The starting design was a 94-residue helical minibinder, modelled with helices 4 and 5 lying against its target, a bacterial DUF5615 domain-containing protein. Every structure and binding outcome described here was computed, not measured.

Target sequence: MKPRFLLDENVSLNVQTQLKRLGNEIVVLAVGDPDAPSKGTQDPEILLWLEANDFILVTENRRTMPDHLTRHYEEGHFVPGILWIRPRTSLGRIVETLFQLWLSSEHEQFLHRNEFIP

Starting binder sequence: NKMAEEVKKEVLKKMGKKGKKLLKGFDKEFEKHKKKLLKLGYSENEAFLNFQNIAIVSPIKKSDEDDDEDDAELDEKLAKKLQNFADKFFKQLQ

Predicted structure:
């Protein structure tokens, strides 16, 4: 199965748009989409959604997300995988990196993993 | 326990002061966490994997007092090493 991405609320929607232009079959949702958590959904609820729906999180939130993940794990939960965007990474580099990961990887290879992109 | 000791030795050997701080109380916290997850019905391997997730994300957190990119790179490097040891452990179970 190819990777399925959820873009965190702070990730530019242009990432989603550009990824879909590179591959229409790419499953990439953003917070606020009809089939994704609504904008304003709190991080703990987003983490539960990721686990229930089997989506890899793409995030740049290193300020509060690690604490929410710690609590999530302390309660016995998991996430399918996490891609951490490095500071000052351009939109084009984010898109290219996600596209190359989608081409070269299967969804299951991200299970229990933290990757730092680009 | 043997795998956890190997991970702890490698982190202490290679990671310096941040590795030591991360691993302070590791055995006690792992045993506490394992008991909790076993009561919830998880296997010992699942409890270990879950605890590894806690350890891996801990250094990723940015301090409010620290904007230094060198600190962010060190935190990422530590998380990657913990991730690599977890991957090795998981492959040995396959």
């Amino acid at each position: 199965m190819k990777p399925r991405f959820l873009l965190d609320e702070n990730v530019s929607l242009n990432v989603q748009t550009q990824l879909k232009r590179l591959g229409n079959e790419i499953v990439v949702l953003a917070v606020g989409d009809p089939d994704a958590p609504s904008k304003g959904t709190q991080d703990p609820e987003i983490l539960l959604w990721l686990e229930a729906n089997d989506f890899i999180l793409v995030t740049e939130n290193r300020r509060t997300m690690p604490d929410h993940l710690t609590r999530h794990y302390e309660e016995g939960h998991f996430v399918p995988g996490i891609l951490w965007i490095r500071p000052r990474t351009s939109l084009g580099r984010i898109v290219e990196t996600l596209f190359q990961l989608w081409l070269s990887s299967e969804h299951e290879q991200f299970l229990h993993r933290n990757e730092f992109i680009p | 326990n043997k795998m956890a000791e190997e991970v702890k030795k490698e982190v202490l050997k290679k990671m310096g002061k941040k590795g030591k701080k991360l691993l302070k109380g590791f055995d006690k916290e792992f045993e506490k966490h394992k008991k909790k997850l076993l009561k919830l019905g998880y296997s010992e391997n699942e409890a270990f994997l879950n605890f590894q997730n806690i350890a891996i994300v801990s250094p990723i957190k940015k301090s409010d007092e620290d904007d230094d990119e060198d600190d962010a790179e060190l935190d990422e490097k530590l998380a990657k090493k913990l991730q690599n040891f977890a991957d090795k452990f998981f492959k040995q179970l396959q």

On binder helix 4, L49, I54, V57 and I60 covered a largely hydrophobic target surface that included L69, Y73, F78, W84 and F116. Helix 5 faced a more basic region, where binder E69, E76 and D87 formed salt bridges among the target's R62, R86, R88 and R113. This was the first working design, the best so far, against which the next candidate was judged.

## Candidate 1: E46W+N53F+Q83N

Binder E46 had grazed target F78, N53 had rested on target Y73, and Q83 had touched target R113 while hydrogen-bonding to the N114 backbone. Once these swaps were made, the predicted interaction was undermined. No reliable pose emerged to show which was responsible, and all were dropped.

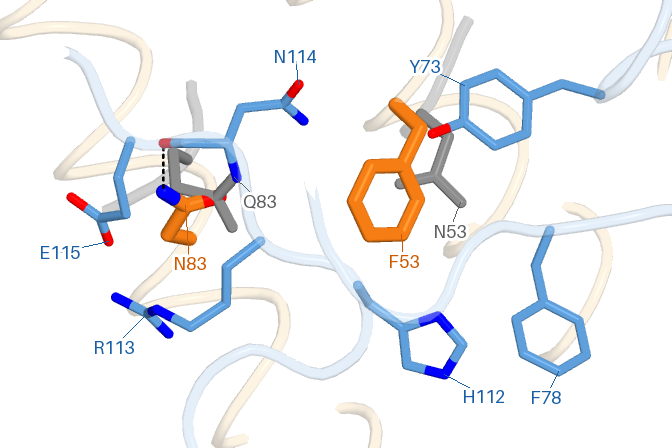
Q83N and N53F, with old side chains gray and new ones orange, near target Y73, F78, R113 and N114 in blue. The close-ups each come from a single predicted structure, whose polar contacts are dashed; the text follows the consensus of the predictions, so the two can differ.

## Candidate 2: K62A+D64Y+L82I

Binder K62 had shared a backbone hydrogen bond with target R62, while binder D64 and L82 had no lasting contact. The variant's modelled grip tightened, and it became the working design. The new Y64 lay against target R62 and R63, and binder S63 gained a hydrogen bond to that R62; A62 and I82 stayed off the target. An aromatic ring suits arginine's flat, charged end, so Y64 plausibly helped, though it was not tested alone.

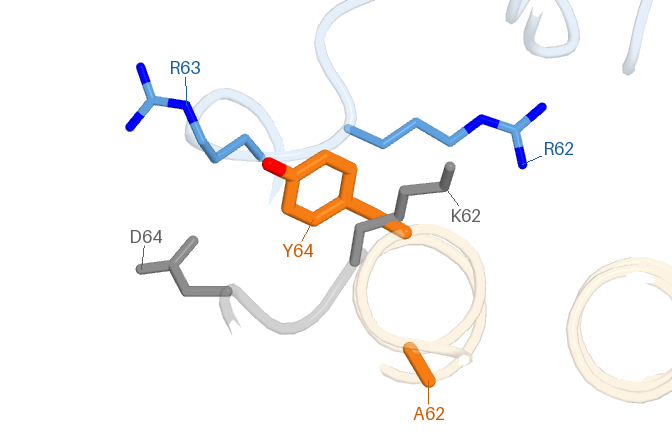
D64Y and K62A beside target R62 and R63, with the old binder overlaid on the new pose.

## Candidate 3: L49I+K80E

Binder L49 had nestled against target F78 and H112, and K80 against target F116. The swaps left a stronger predicted binder and were kept. Both new residues retained those contacts, and E80 added a salt bridge to target R86. Lysine had sat near that arginine in the starting design, so turning repulsion into attraction was a likely contributor.

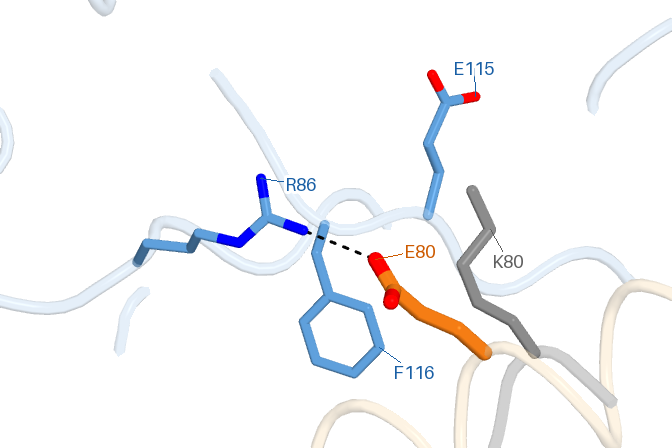
K80E with target R86, E115 and F116.

## Candidate 4: N45K+Q52L+L74E

None of these binder residues had touched the target consistently. The model expected binding to fall sharply, and the working design stood. The variant could not be placed with confidence, and the old contacts offered no explanation.

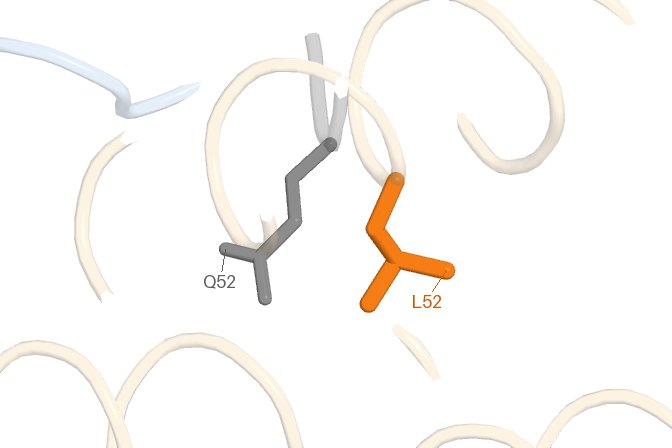
Q52L, with no target residue near enough to show.

## Candidate 5: Y64D+E80N+D87T

Binder Y64 had covered target R62 and R63, while E80 and D87 had paired with target R86 and R113, respectively. With the swaps in place, the computed interaction weakened, so they were discarded. All the replacements merely brushed the target, and binder S63 lost its hydrogen bond. Giving up both the ring and the salt bridges probably left the arginines poorly partnered.

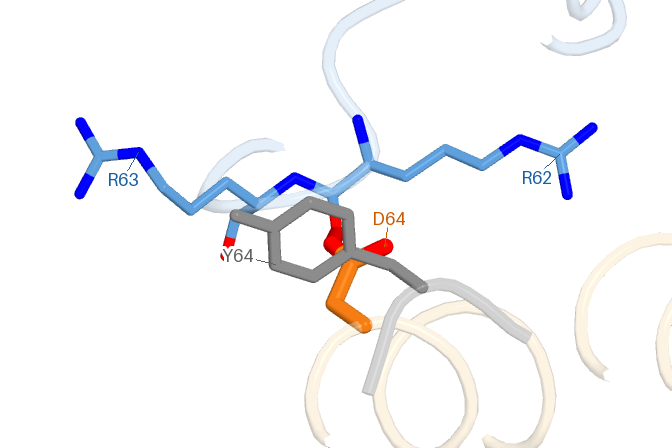
Y64D beside target R62 and R63.

## Candidate 6: L22H

L22, on binder helix 2, had made no lasting target contact. The variant's predicted grip loosened, and leucine stayed. Histidine did not engage the target either, but binder D87 lost its packing against target R113. A more polar residue may have shifted the binder's own helices.

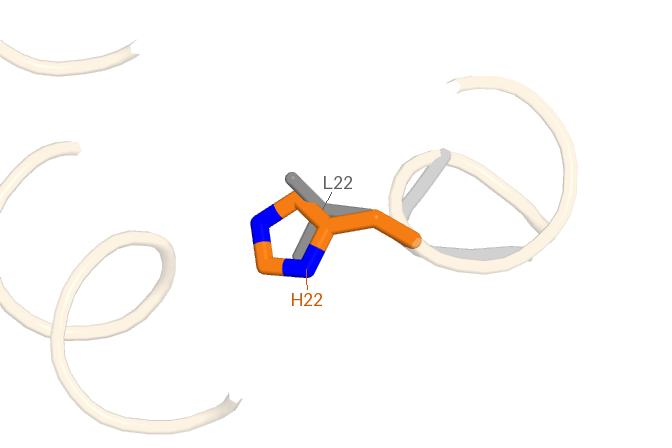
L22H, with no target residue close by.

## Candidate 7: I54L+E76Y+E80G+D87K

Binder I54 had touched target Y73 and E74, and the acids had supplied salt bridges to target R62, R86 and R113. The swaps left a far weaker binder in the prediction and were rejected. There was no dependable pose, but stripping acids from a basic surface was a likely cause, and glycine may also have destabilized helix 5.

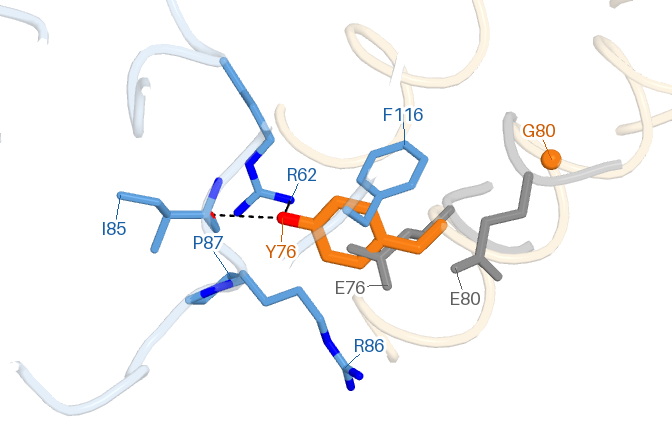
E76Y and E80G near target R62, R86 and F116.

## Candidate 8: E46N+I60E+S63Q

Binder I60 had sat among target R62, W84 and F116, with S63 hydrogen-bonded to that arginine and E46 skimming target F78. Binding was expected to drop steeply, and nothing was kept. No pose was trustworthy, though burying a carboxylate against aromatic rings would plausibly have been costly.

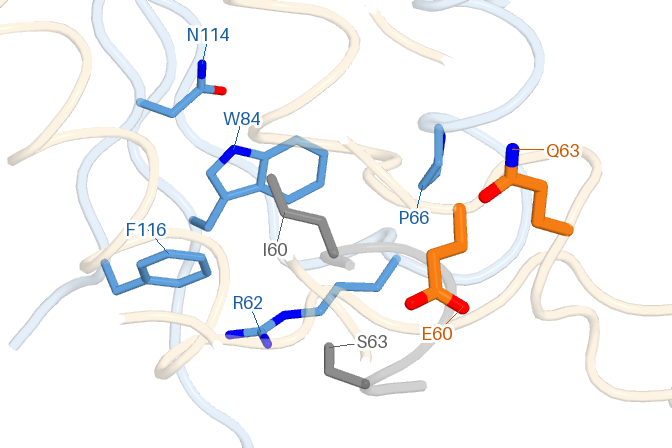
I60E and S63Q overlaid on the earlier pose, near target R62, W84 and F116.

## Candidate 9: I60E+K61R

Next to I60 and its aromatic partners, binder K61 had lain along target P66 and formed a salt bridge with target D67. Once both swaps were made, the modelled interaction was severely undermined, and they were set aside. Again no reliable pose emerged. Since arginine preserved the charge at 61, suspicion fell on the recurring I60E, although it was never isolated.

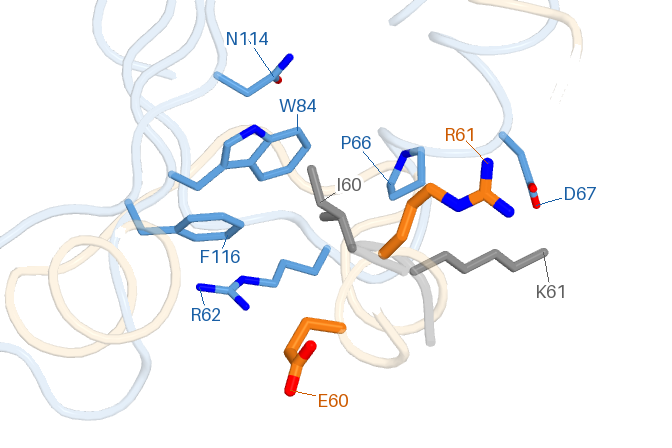
K61R and I60E overlaid on the earlier pose, near target P66, D67, W84 and F116.

## Candidate 10: N45K+A55L+P59V+L74E

These binder positions had all lacked steady target contacts. The variant's computed grip tightened, making it the working design. The new side chains also stayed clear of the target, while binder I60 reached target N114 and some packing elsewhere was lost. Replacing proline may have steadied helix 4, but the contacts did not explain the gain.

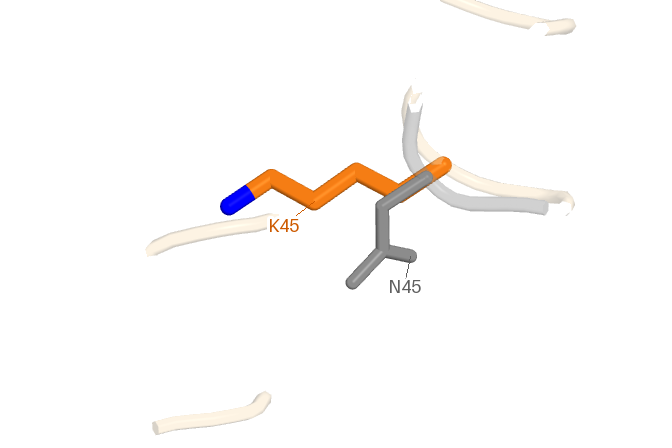
N45K, with no target residue in drawing range.

## Candidate 11: K61Y+S63E+Y64Q+Q83N

Binder K61 had engaged target P66 and D67, S63 and Y64 had shared target R62, and Q83 had lain against target R113 and N114. The model expected binding to fall a long way, so the working design was unchanged. E63 formed a salt bridge with target R62, but Y61 lost the one to target D67, Q64 no longer reached target R63, and N83 kept only its backbone hydrogen bond. Those losses apparently outweighed the new charge pair.

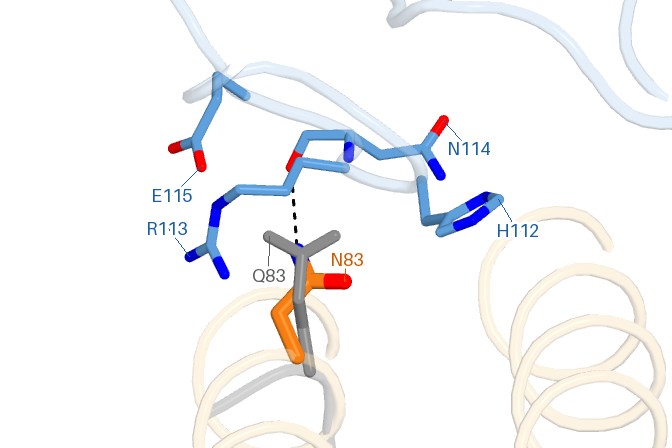
Q83N beside target H112, R113, N114 and E115.

## Candidate 12: K81L

K81, on binder helix 5, had no regular partner on the target. The swap left a binder predicted to be about equally good and was not adopted. Leucine found no partner either, consistent with a position outside the interface.

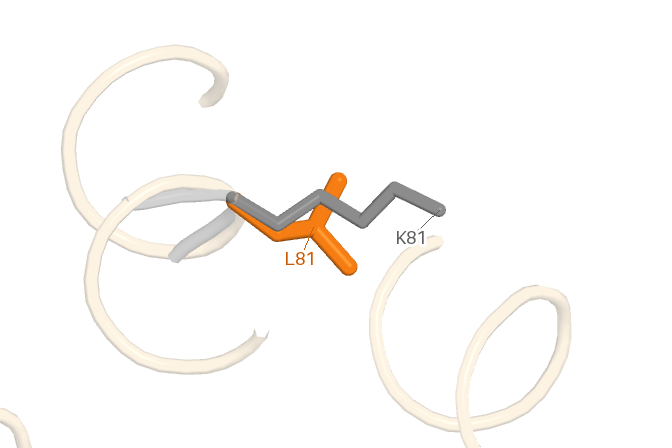
K81L, with no target residue nearby.

## Candidate 13: E5K+Y64F

Binder E5 had been off the interface on helix 1, while Y64 had rested on target R62 and R63. After the swaps, the predicted interaction was roughly preserved, and the working design stayed. K5 made no steady contact and F64 kept both arginines, suggesting that the ring mattered more than its hydroxyl.

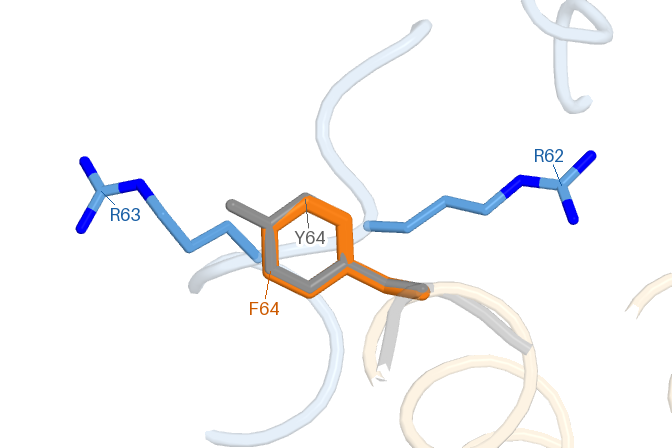
Y64F with target R62 and R63.

## Candidate 14: E46D+K61L+Q83S

Binder E46 had grazed target F78, K61 had paired with target D67, and Q83 had covered target R113 and N114. The variant's modelled grip loosened, and it was dropped. D46 behaved much as before, but L61 kept only target P66, and S83 only the backbone hydrogen bond. As in candidate 11, losing the charge at 61 and shortening 83 were the likely costs.

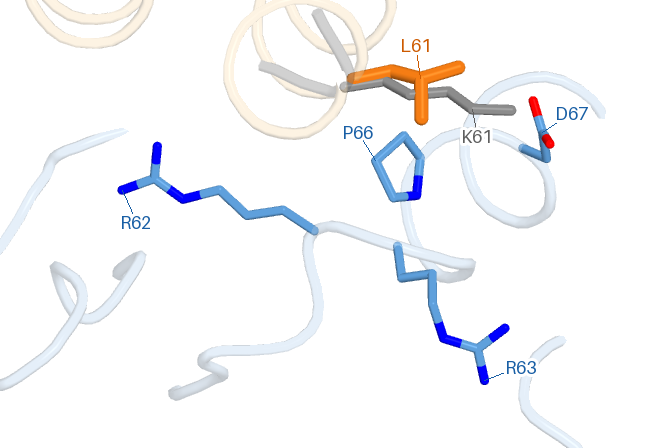
K61L near target R62, R63, P66 and D67.

## Candidate 15: L22H+E29K+K81L

None of these residues, on binder helices 2, 3 and 5, had held a target contact. Together the swaps gave a stronger predicted binder and were carried forward. They remained off the interface, yet binder N53 and Q83 gained hydrogen bonds to target N114. L22H alone had been unfavorable in an earlier background and K81L neutral, so E29K, the combination or the changed background might have been responsible.

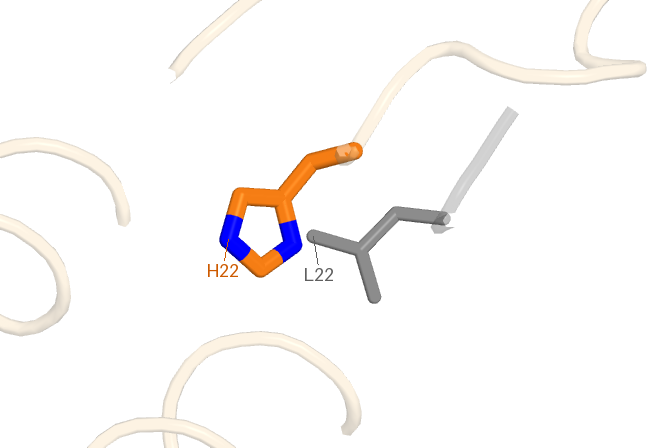
L22H, with no target residue near enough to draw.

## Candidate 16: Q52L

Q52, on binder helix 4, had made no persistent target contact. The model expected binding to rise greatly, and the swap was kept. L52 did not engage the target itself; binder Q83 gained a hydrogen bond to the target's H112 backbone, and binder E69 lost its salt bridge to target R88. Leucine may have improved internal packing, perhaps with L55 a turn away. Any benefit apparently depended on context, since Q52L had also been in candidate 4, before L55 arrived.

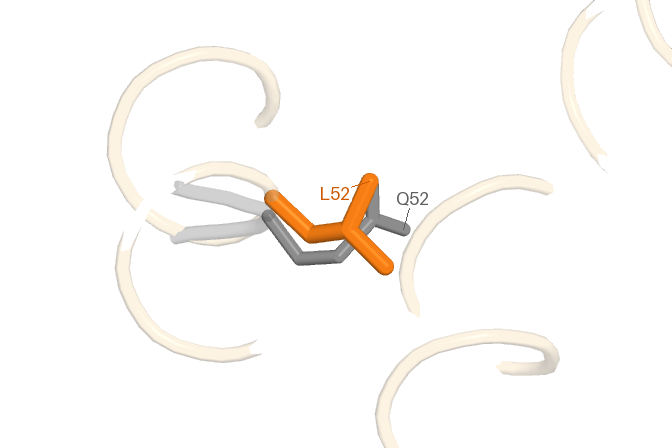
Q52L, with no target residue within drawing distance.

## What the predictions favored

Candidate 16 was the best design overall, with far better predicted binding than the start and a confidently modelled interface.

Final binder sequence: NKMAEEVKKEVLKKMGKKGKKHLKGFDKKFEKHKKKLLKLGYSEKEAFINFLNILIVSVIKASYEDDDEDDAEEDEKLAELIQNFADKFFKQLQ

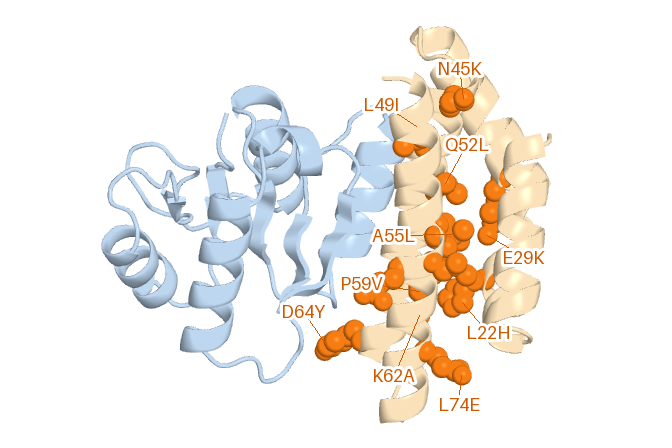
The final complex, with the target pale blue, the binder pale orange and side chains changed from the start as orange spheres.

The design carried L22H+E29K+N45K+L49I+Q52L+A55L+P59V+K62A+D64Y+L74E+K80E+K81L+L82I. Most of these swaps lay outside the interface, where their predicted value could depend on the surrounding sequence.

Along binder helix 4, the predictions favored hydrophobic side chains at 49, 54, 56, 57 and 60, with I60 against target W84 and F116. Binder K36, Y42 and N50 hydrogen-bonded to the target backbone, and binder F90 rested on target L111 and H112. Also favored were lysine at 61 for target D67, serine at 63 and an aromatic ring at 64 for the target's R62 and R63 patch, and N53 and Q83 for hydrogen bonds around target N114. On helix 5, acids at 76, 80 and 87 matched target R62, R86 and R113.

The changes to avoid, judged from swaps made in combination, were putting a charge at binder position 60, removing the positive charge at 61 or the ring at 64, shortening Q83, and replacing those helix 5 acids with neutral or basic residues.